# Nanobody variants against TsaE

Target, the tRNA threonylcarbamoyladenosine biosynthesis protein TsaE from Candidatus Gottesmanbacteria (possibly a single domain): MKYITWSARETSNLGRELAARLKGGEVVCLYGNLGSGKTTFISGVVNYFRPKTRVLSPTFIIVRHYRFDKAPVKNLFHADLYRLDNKSSIKSLGLVEYWSDPHSVFLMEWADKMAGQLPEKRIDISFRITGRDRREIIYGKTDK

Starting nanobody (both chains numbered sequentially): EVQLVESGGGLVQAGGSLRLSCVASGITISGNSMAWYRQPPGNERDWVATIRLGETDYADSVKGRFTVSRDNAKNTLYLQMNSLEPEDTATYYCWDISYLIWGQGTLVTVSS

Structure prediction before any mutation:
């Protein structure tokens, strides 16, 4: 499925649309270049559960945790893998623990850094810049 | 309570024209970013056209043949489809990204 957006607000609204369908236990892998809308989309997901929340990419701390007081999604983990090198692994970083909880959702920016180590059951979302404010947001694996 | 309802689909010969309508109820569409998508048989939904305040945008495959417009007084989005081709055969859906609502779709069949 491909969506076209023309503003940060529209990209954030697609994040809200995903959030409304989350049941807990999902791993969401986000792909795309810097400035393509990944963090804006994640802001929409977070603000669906907790309005008026400022969301920044956790590039330096790798993982940021959001707690919610309502089921079925009680926790959201936002990871940014941009700074990871080729010797890093999901197991050695302890990332598997974040997605083993059925009440948690794990959102991963720069997921291609861990290609081959990602769980088979996941949601893949690709972000492409196609104009100044225009973005293409594509659900599903793009490499076949 | 909030609905988008498409109409105007049907069977048409190649080279023909159709106008699709999408009537909104329970919301006001003026100023919203509104879009048409289509789903060919056995395929995923593809973007067709978008209208937003002051601008329109089209998929390359429909540029010059299709025109998106809206009538704010009737709370209705339109898709004028000219020079139809068999590859335009699909179910056409109306989308409001501001309210995150799809219509139910209207079938267009283009015969050669």
């Amino acid at each position: 499925m491909k969506y076209i957006t023309w503003s940060a607000r529209e990209t954030s609204n697609l994040g809200r649309e995903l959030a409304a369908r989350l049941k807990g236990g999902e791993v969401v892998c986000l792909y795309g270049n810097l400035g393509s809308g990944k963090t804006t989309f994640i802001s929409g997901v977070v603000n669906y559960f907790r309005p008026k929340t400022r969301v920044l990419s956790p590039t330096f701390i790798i993982v940021r945790h959001y707690r919610f007081d309502k089921a079925p999604v009680k926790n959201l983990f936002h990871a940014d893998l941009y700074r990871l090198d080729n010797k890093s692994s999901i197991k050695s970083l302890g990332l598997v623990e974040y997605w083993s909880d059925p009440h948690s959702v794990f959102l991963m920016e720069w997921a291609d850094k861990m290609a081959g180590q990602l769980p088979e059951k996941r949601i893949d979302i690709s972000f492409r810049i196609t104009g100044r404010d225009r973005r293409e947001i594509i659900y599903g694996k793009t490499d076949k | 309570e909030v609905q988008l309802v498409e109409s105007g689909g049907g069977l048409v010969q190649a080279g023909g024209s159709l106008r699709l309508s999408c009537v909104a109820s329970g919301i006001t569409i003026s100023g919203n970013s509104m879009a048409w998508y289509r789903q060919p048989p056995g395929n995923e939904r593809d973007w067709v056209a978008t209208i937003r305040l002051g601008e329109t945008d089209y998929a390359d495959s429909v540029k010059g043949r299709f025109t998106v417009s809206r009538d704010n007084a009737k709370n209705t989005l339109y898709l004028q489809m000219n020079s139809l081709e068999p590859e335009d055969t699909a179910t056409y859906y109306c989308w409001d990204i501001s309210y995150l609502i799809w219509g139910q779709g209207t079938l267009v069949t283009v015969s050669s």

All structures and binding outcomes here were predicted by a computational model, and none was measured.

## CDR3 and the target helix

The first variant combined D57Y and I97V. In CDR2, Asp57 had hydrogen-bonded to and packed against target Trp6 and formed a salt bridge with Arg134. In CDR3, Ile97 had rested on target Glu10 and Leu14, its backbone hydrogen-bonding to Asn13. Upon these changes, the complex was predicted to form far less readily. No reliable pose emerged. Tyrosine cannot make the salt bridge, which may have contributed.

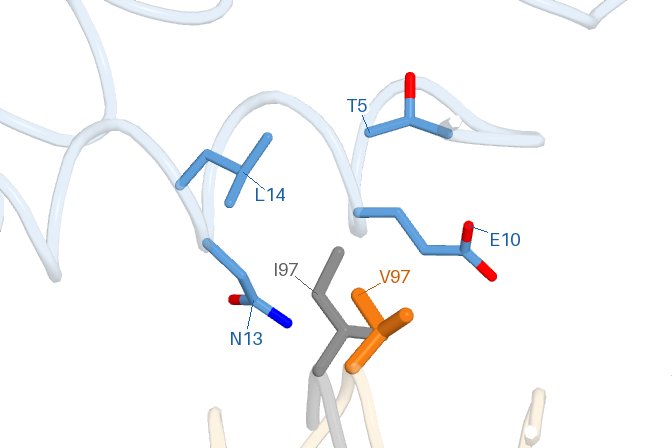
I97V beside target Glu10, Asn13 and Leu14, with the old side chain gray, the new one orange and target residues blue. Only one of the repeated predictions is pictured each time, with dashes for its possible hydrogen bonds; the text follows the consensus of the predictions, so the two can differ.

S33D, in CDR1, was paired with I97V, again shortening the side chain on the helix. Ser33 had hydrogen-bonded to target Glu10. Predicted affinity, with the template (the best design so far) as reference, decreased sharply. The binding mode was uncertain, but an aspartate facing Glu10 would be expected to repel it.

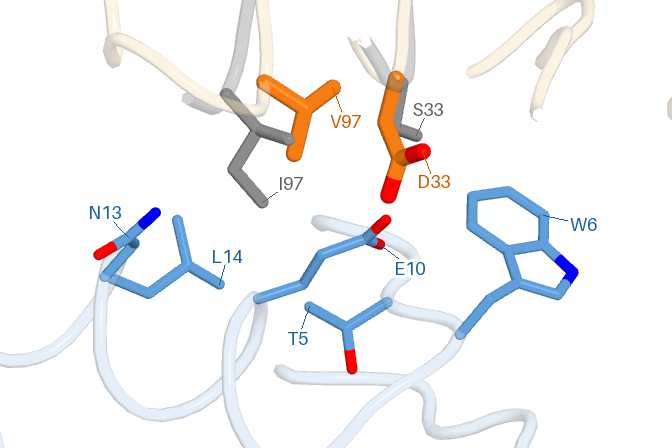
S33D and I97V laid onto the template's pose, near target Trp6, Glu10 and Leu14.

S33T added a methyl group to the Glu10 partner, while L100E replaced a CDR3 leucine that lay against target Asn13, Arg16 and Glu17. The model marked this as probably a much worse binder and could not place it with confidence. Glutamate would trade nonpolar packing for a negative charge near Glu17, though the threonine could also have mattered.

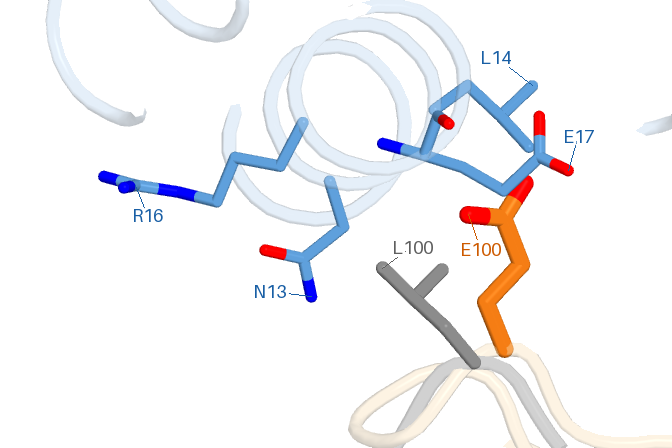
L100E laid onto the template's pose, near target Asn13, Arg16 and Glu17.

G31S changed a CDR1 glycine with no lasting target contact, and L100A cut back the leucine on the helix. Seemingly, this variant's modelled affinity was far lower than the template's. Its pose was unresolved. Alanine would leave much of the leucine's patch uncovered, and losing glycine might also have strained CDR1.

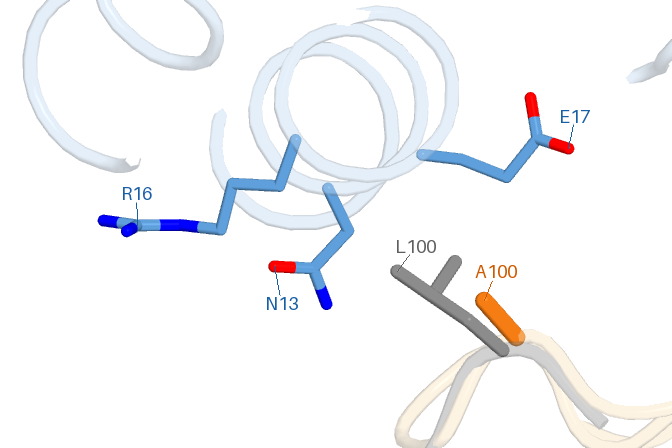
L100A laid onto the template's pose, beside target Asn13, Arg16 and Glu17.

I97V and L100V shortened both CDR3 side chains that lay along the target helix between Glu10 and Glu17. With both made, binding was predicted to be much poorer. No dependable pose was found. Trimming the two together may have left too little nonpolar surface against the helix.

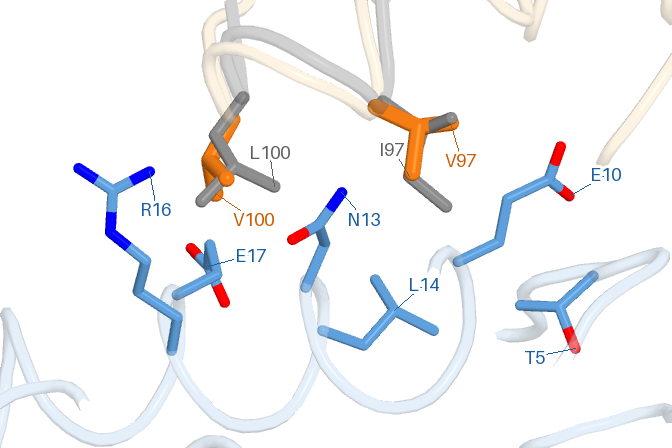
I97V and L100V along target Glu10, Asn13, Leu14 and Glu17.

## CDR2 and the Trp6 loop

R52M replaced a CDR2 arginine that packed on target Trp6, and W95L a CDR3 tryptophan that only grazed target Tyr3 and Leu14. Against the template, the predicted advantage lay heavily with the template. The variant had no settled pose. Methionine lacks the flat, charged group that arginine can lay against an aromatic ring, but the contacts did not show which change was responsible.

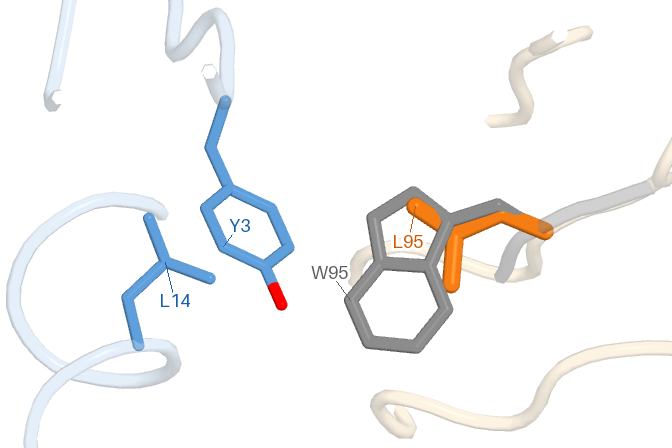
W95L laid onto the template's pose, near target Tyr3 and Leu14.

T50D changed another CDR2 residue resting on target Trp6, and W95I replaced the tryptophan near Tyr3 and Leu14. Upon this pair of changes, the modelled complex formed much less readily. Its geometry was uncertain. Burying a carboxylate against Trp6 could have been costly, although the isoleucine was not tested separately.

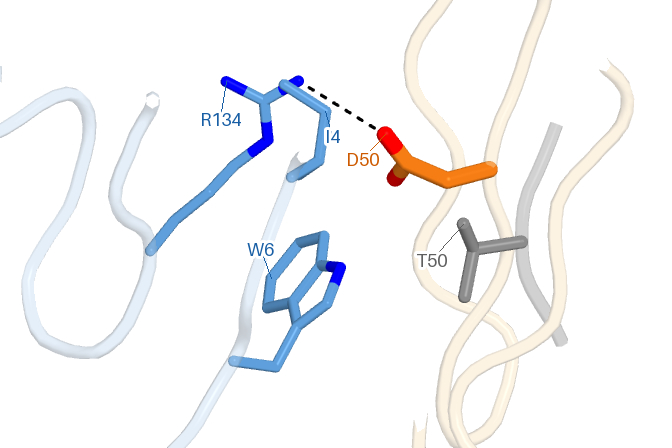
T50D near target Ile4, Trp6 and Arg134.

S33D came with D57E, altering the serine bonded to target Glu10 and the aspartate that engaged Trp6 and Arg134. Computed affinity decreased plainly relative to the template. Again the model gave no trustworthy pose. Glutamate preserved the charge at 57 with a longer reach, so either its fit or repulsion between Asp33 and Glu10 might explain the loss.

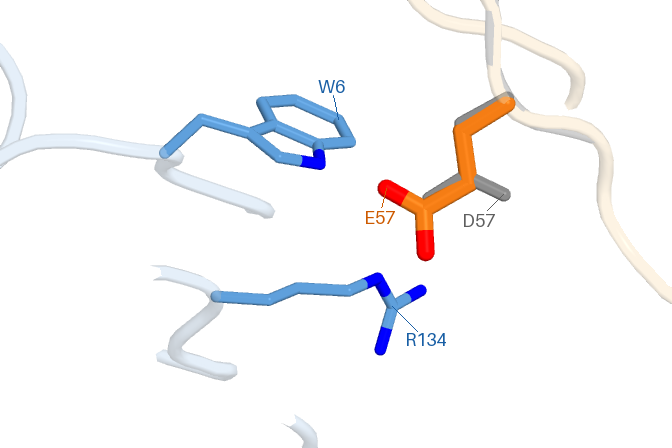
D57E laid onto the template's pose, beside target Trp6 and Arg134.

R52H and S98H introduced two histidines, one for the arginine on target Trp6 and one for a CDR3 serine that brushed Asn13. The model rated this as probably a better binder, and it became the template. His52 still packed on Trp6, while His98 only skimmed Arg9 and Asn13. Framework Tyr37 gained a hydrogen bond to the backbone of target Lys2, whereas binder Trp47 lost its packing on Trp6 and Asp57 its hydrogen bond there. A compact ring at 52 may have let the nanobody settle differently against the target's first strand, but neither change was isolated.

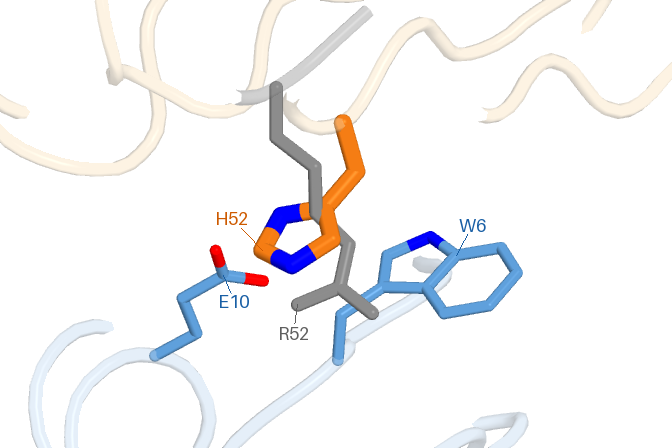
R52H beside target Trp6 and Glu10.

## Between the first strand and the helix

S33N replaced the serine bonded to target Glu10, and H98R the histidine lying loosely by Arg9 and Asn13. Predicted affinity appeared higher than the template's, and both changes were carried forward. Asn33 kept a hydrogen bond to Glu10, added one to the Ile4 backbone and packed on Trp6 and Glu10. The backbone of Arg98 hydrogen-bonded to Asn13. Elsewhere, binder Trp47 gained contact with target Lys2, while Asp57 left Trp6 and came close to the like-charged Glu136. A neutral amide can both donate and accept hydrogen bonds, which plausibly suited Asn33 to linking strand and helix, though Arg98 may have shared the credit.

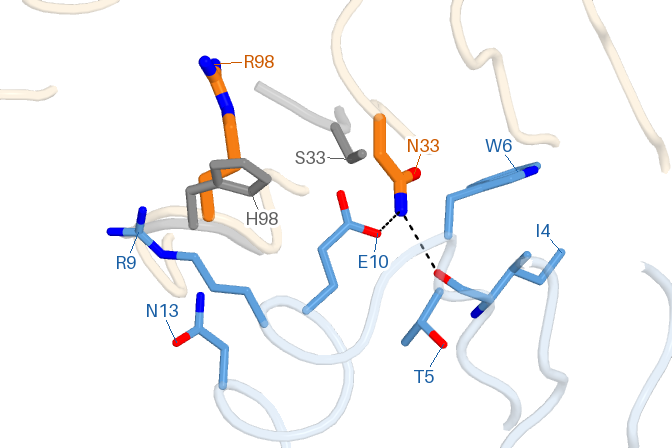
S33N and H98R among target Ile4, Trp6, Arg9, Glu10 and Asn13.

W95L and I97V reduced two CDR3 side chains. Trp95 by now packed on target Tyr3, and Ile97 had been lying against Glu10 and Leu14. With these changes, binding was expected to be better, and the variant became the template. Leu95 kept the Tyr3 contact, Val97 only grazed Ile4 and Glu10, and binder Leu100 gained packing on Tyr3 and Leu14. The smaller residues may have made room for Leu100 to fit between strand and helix. Each change had earlier appeared in poorer variants, so its effect probably depended on the accompanying changes or the template.

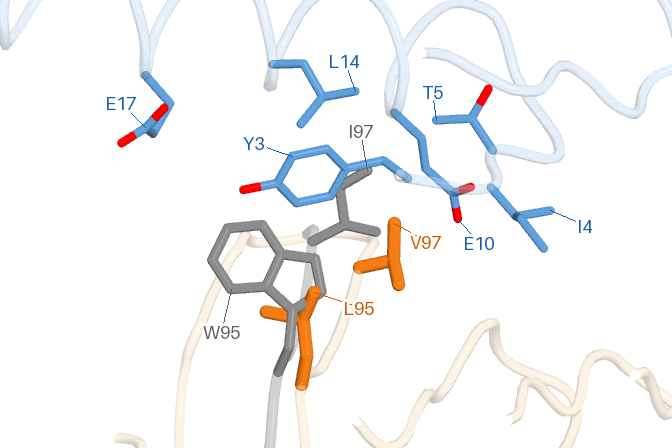
W95L and I97V near target Tyr3, Ile4, Glu10 and Leu14.

R98N replaced an arginine that now packed on target Glu10 as well as bonding to Asn13 through its backbone. L100H replaced the leucine touching Tyr3, Asn13, Leu14 and Glu17. In predicted binding, the template held a large advantage. The variant could not be positioned reliably. Asparagine would remove length and positive charge beside Glu10, and histidine would put a polar ring into a partly nonpolar site.

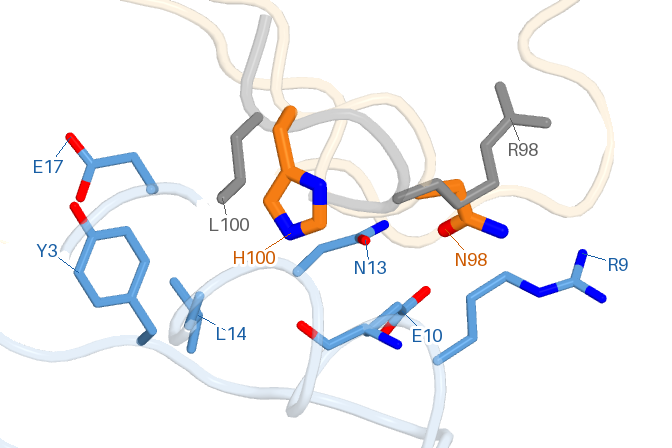
R98N and L100H laid onto the template's pose, near target Tyr3, Glu10, Asn13 and Leu14.

H52Y and L100W introduced larger aromatic residues. His52 had by this stage both packed on and hydrogen-bonded to target Trp6, and Leu100 had spanned Tyr3 and the helix. Upon these changes, the complex was predicted to form far less readily. No clear pose resulted, and crowding at either site was a possible cause.

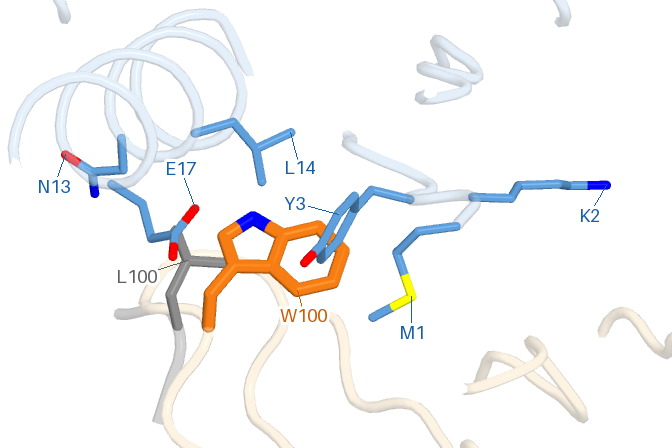
L100W laid onto the template's pose, near target Tyr3, Asn13, Leu14 and Glu17.

N33D altered the asparagine linking target Ile4 and Glu10, and R98K the arginine lying on Glu10. Modelled affinity fell steeply from that of the template, and the pose was undetermined. Aspartate has nearly the shape of asparagine but swaps its hydrogen-bond donor for a negative charge. Every variant with Asp33 fared worse, consistent with repulsion by Glu10, though each carried a second change.

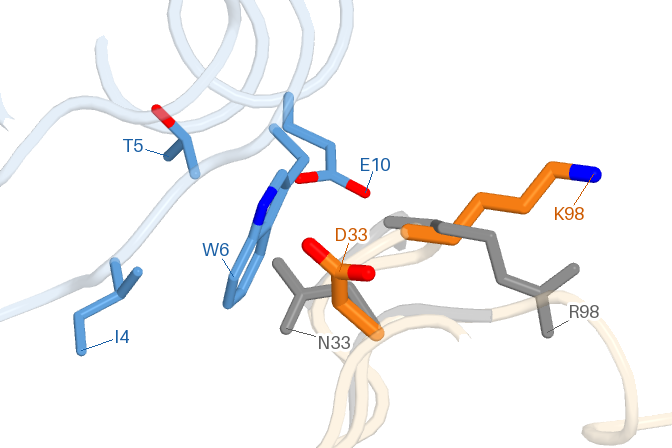
N33D and R98K laid onto the template's pose, near target Ile4, Trp6 and Glu10.

H52R and V97I restored two starting residues, replacing the histidine bonded to target Trp6 and the valine lightly touching Ile4 and Glu10. The model judged this probably a much worse binder, with no convincing pose. Both residues had been accommodated in the starting design, so the revised interface may have left less room for one or both.

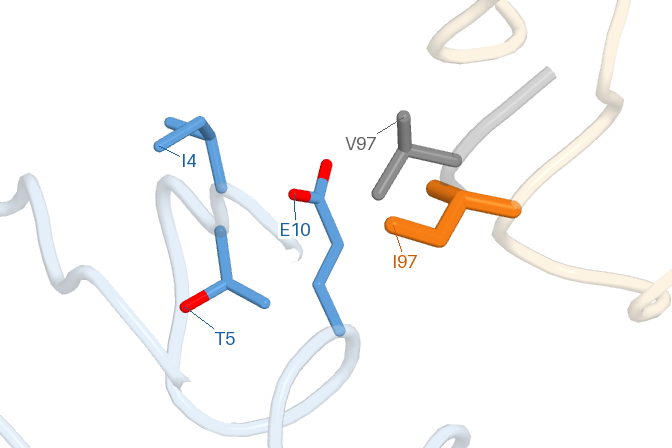
V97I near target Ile4, Thr5 and Glu10.

## The Trp6 and Tyr3 surfaces

T50S and E55D each shortened a CDR2 side chain. Thr50 had packed on target Ile4 and Trp6, while Glu55 had made only glancing contact with Trp6 and Arg134. Predicted affinity seemed about the same, and the template was retained. Ser50 just reached Ile4, Asp55 packed on Trp6, and binder Leu100 lost its contact with Tyr3. The packing gained and lost may have roughly cancelled.

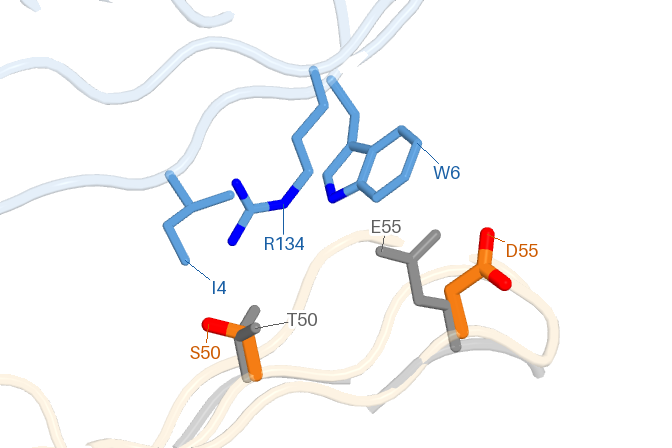
T50S and E55D near target Ile4, Trp6 and Arg134.

E55Y and L100Y placed tyrosines at the glutamate skirting target Trp6 and Arg134 and at the leucine between Tyr3 and the helix. With both made, binding was predicted to be far poorer. Yet Tyr55 packed on Trp6 and Arg134, and Tyr100 hydrogen-bonded to Tyr3 and packed on Tyr3, Leu14 and Glu17. Binder Val97 also gained packing on Glu10. Tyr100 lacked the leucine's Asn13 contact, and binder Arg98 came near the like-charged target Arg9, but the contacts did not readily explain so large a loss.

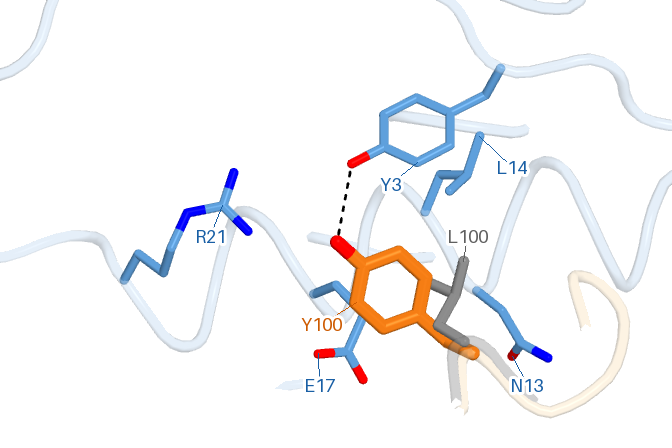
L100Y near target Tyr3, Asn13, Leu14 and Glu17.

## The resulting interface

The best design carried S33N, R52H, W95L, I97V and S98R. It was predicted to bind far better than the starting nanobody, with a confidently modelled interface.

Its sequence: EVQLVESGGGLVQAGGSLRLSCVASGITISGNNMAWYRQPPGNERDWVATIHLGETDYADSVKGRFTVSRDNAKNTLYLQMNSLEPEDTATYYCLDVRYLIWGQGTLVTVSS

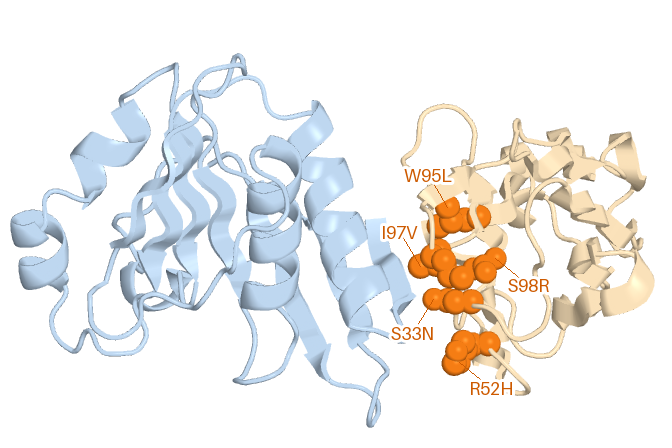
The final complex, with the target pale blue, the binder pale orange and the side chains that differ from the start as orange spheres.

The predictions favored a binder that covered the target's first strand, the Trp6 loop and the adjacent helix. Along the strand, framework Tyr37, Arg45 and Trp102 packed on target Met1, Trp47 lay on Lys2 and Ile4, and Tyr37 bonded to the Lys2 backbone. These binder positions were never varied.

Around target Trp6, the model favored a neutral amide at binder position 33, reaching both Ile4 and Glu10, and a compact histidine at 52. A small uncharged residue suited 50, and Asp57 supplied the salt bridge to target Arg134. In CDR3, it favored modest aliphatic side chains at 95 and 97, arginine at 98 against target Glu10, and leucine at 100 between Tyr3 and the helix.

Changes to avoid, on these predictions, were aspartate at 33 or 50, replacement of Asp57, and any of the smaller, polar or aromatic substitutes tried for Leu100. Because all changes came in pairs, each of these preferences remained an inference.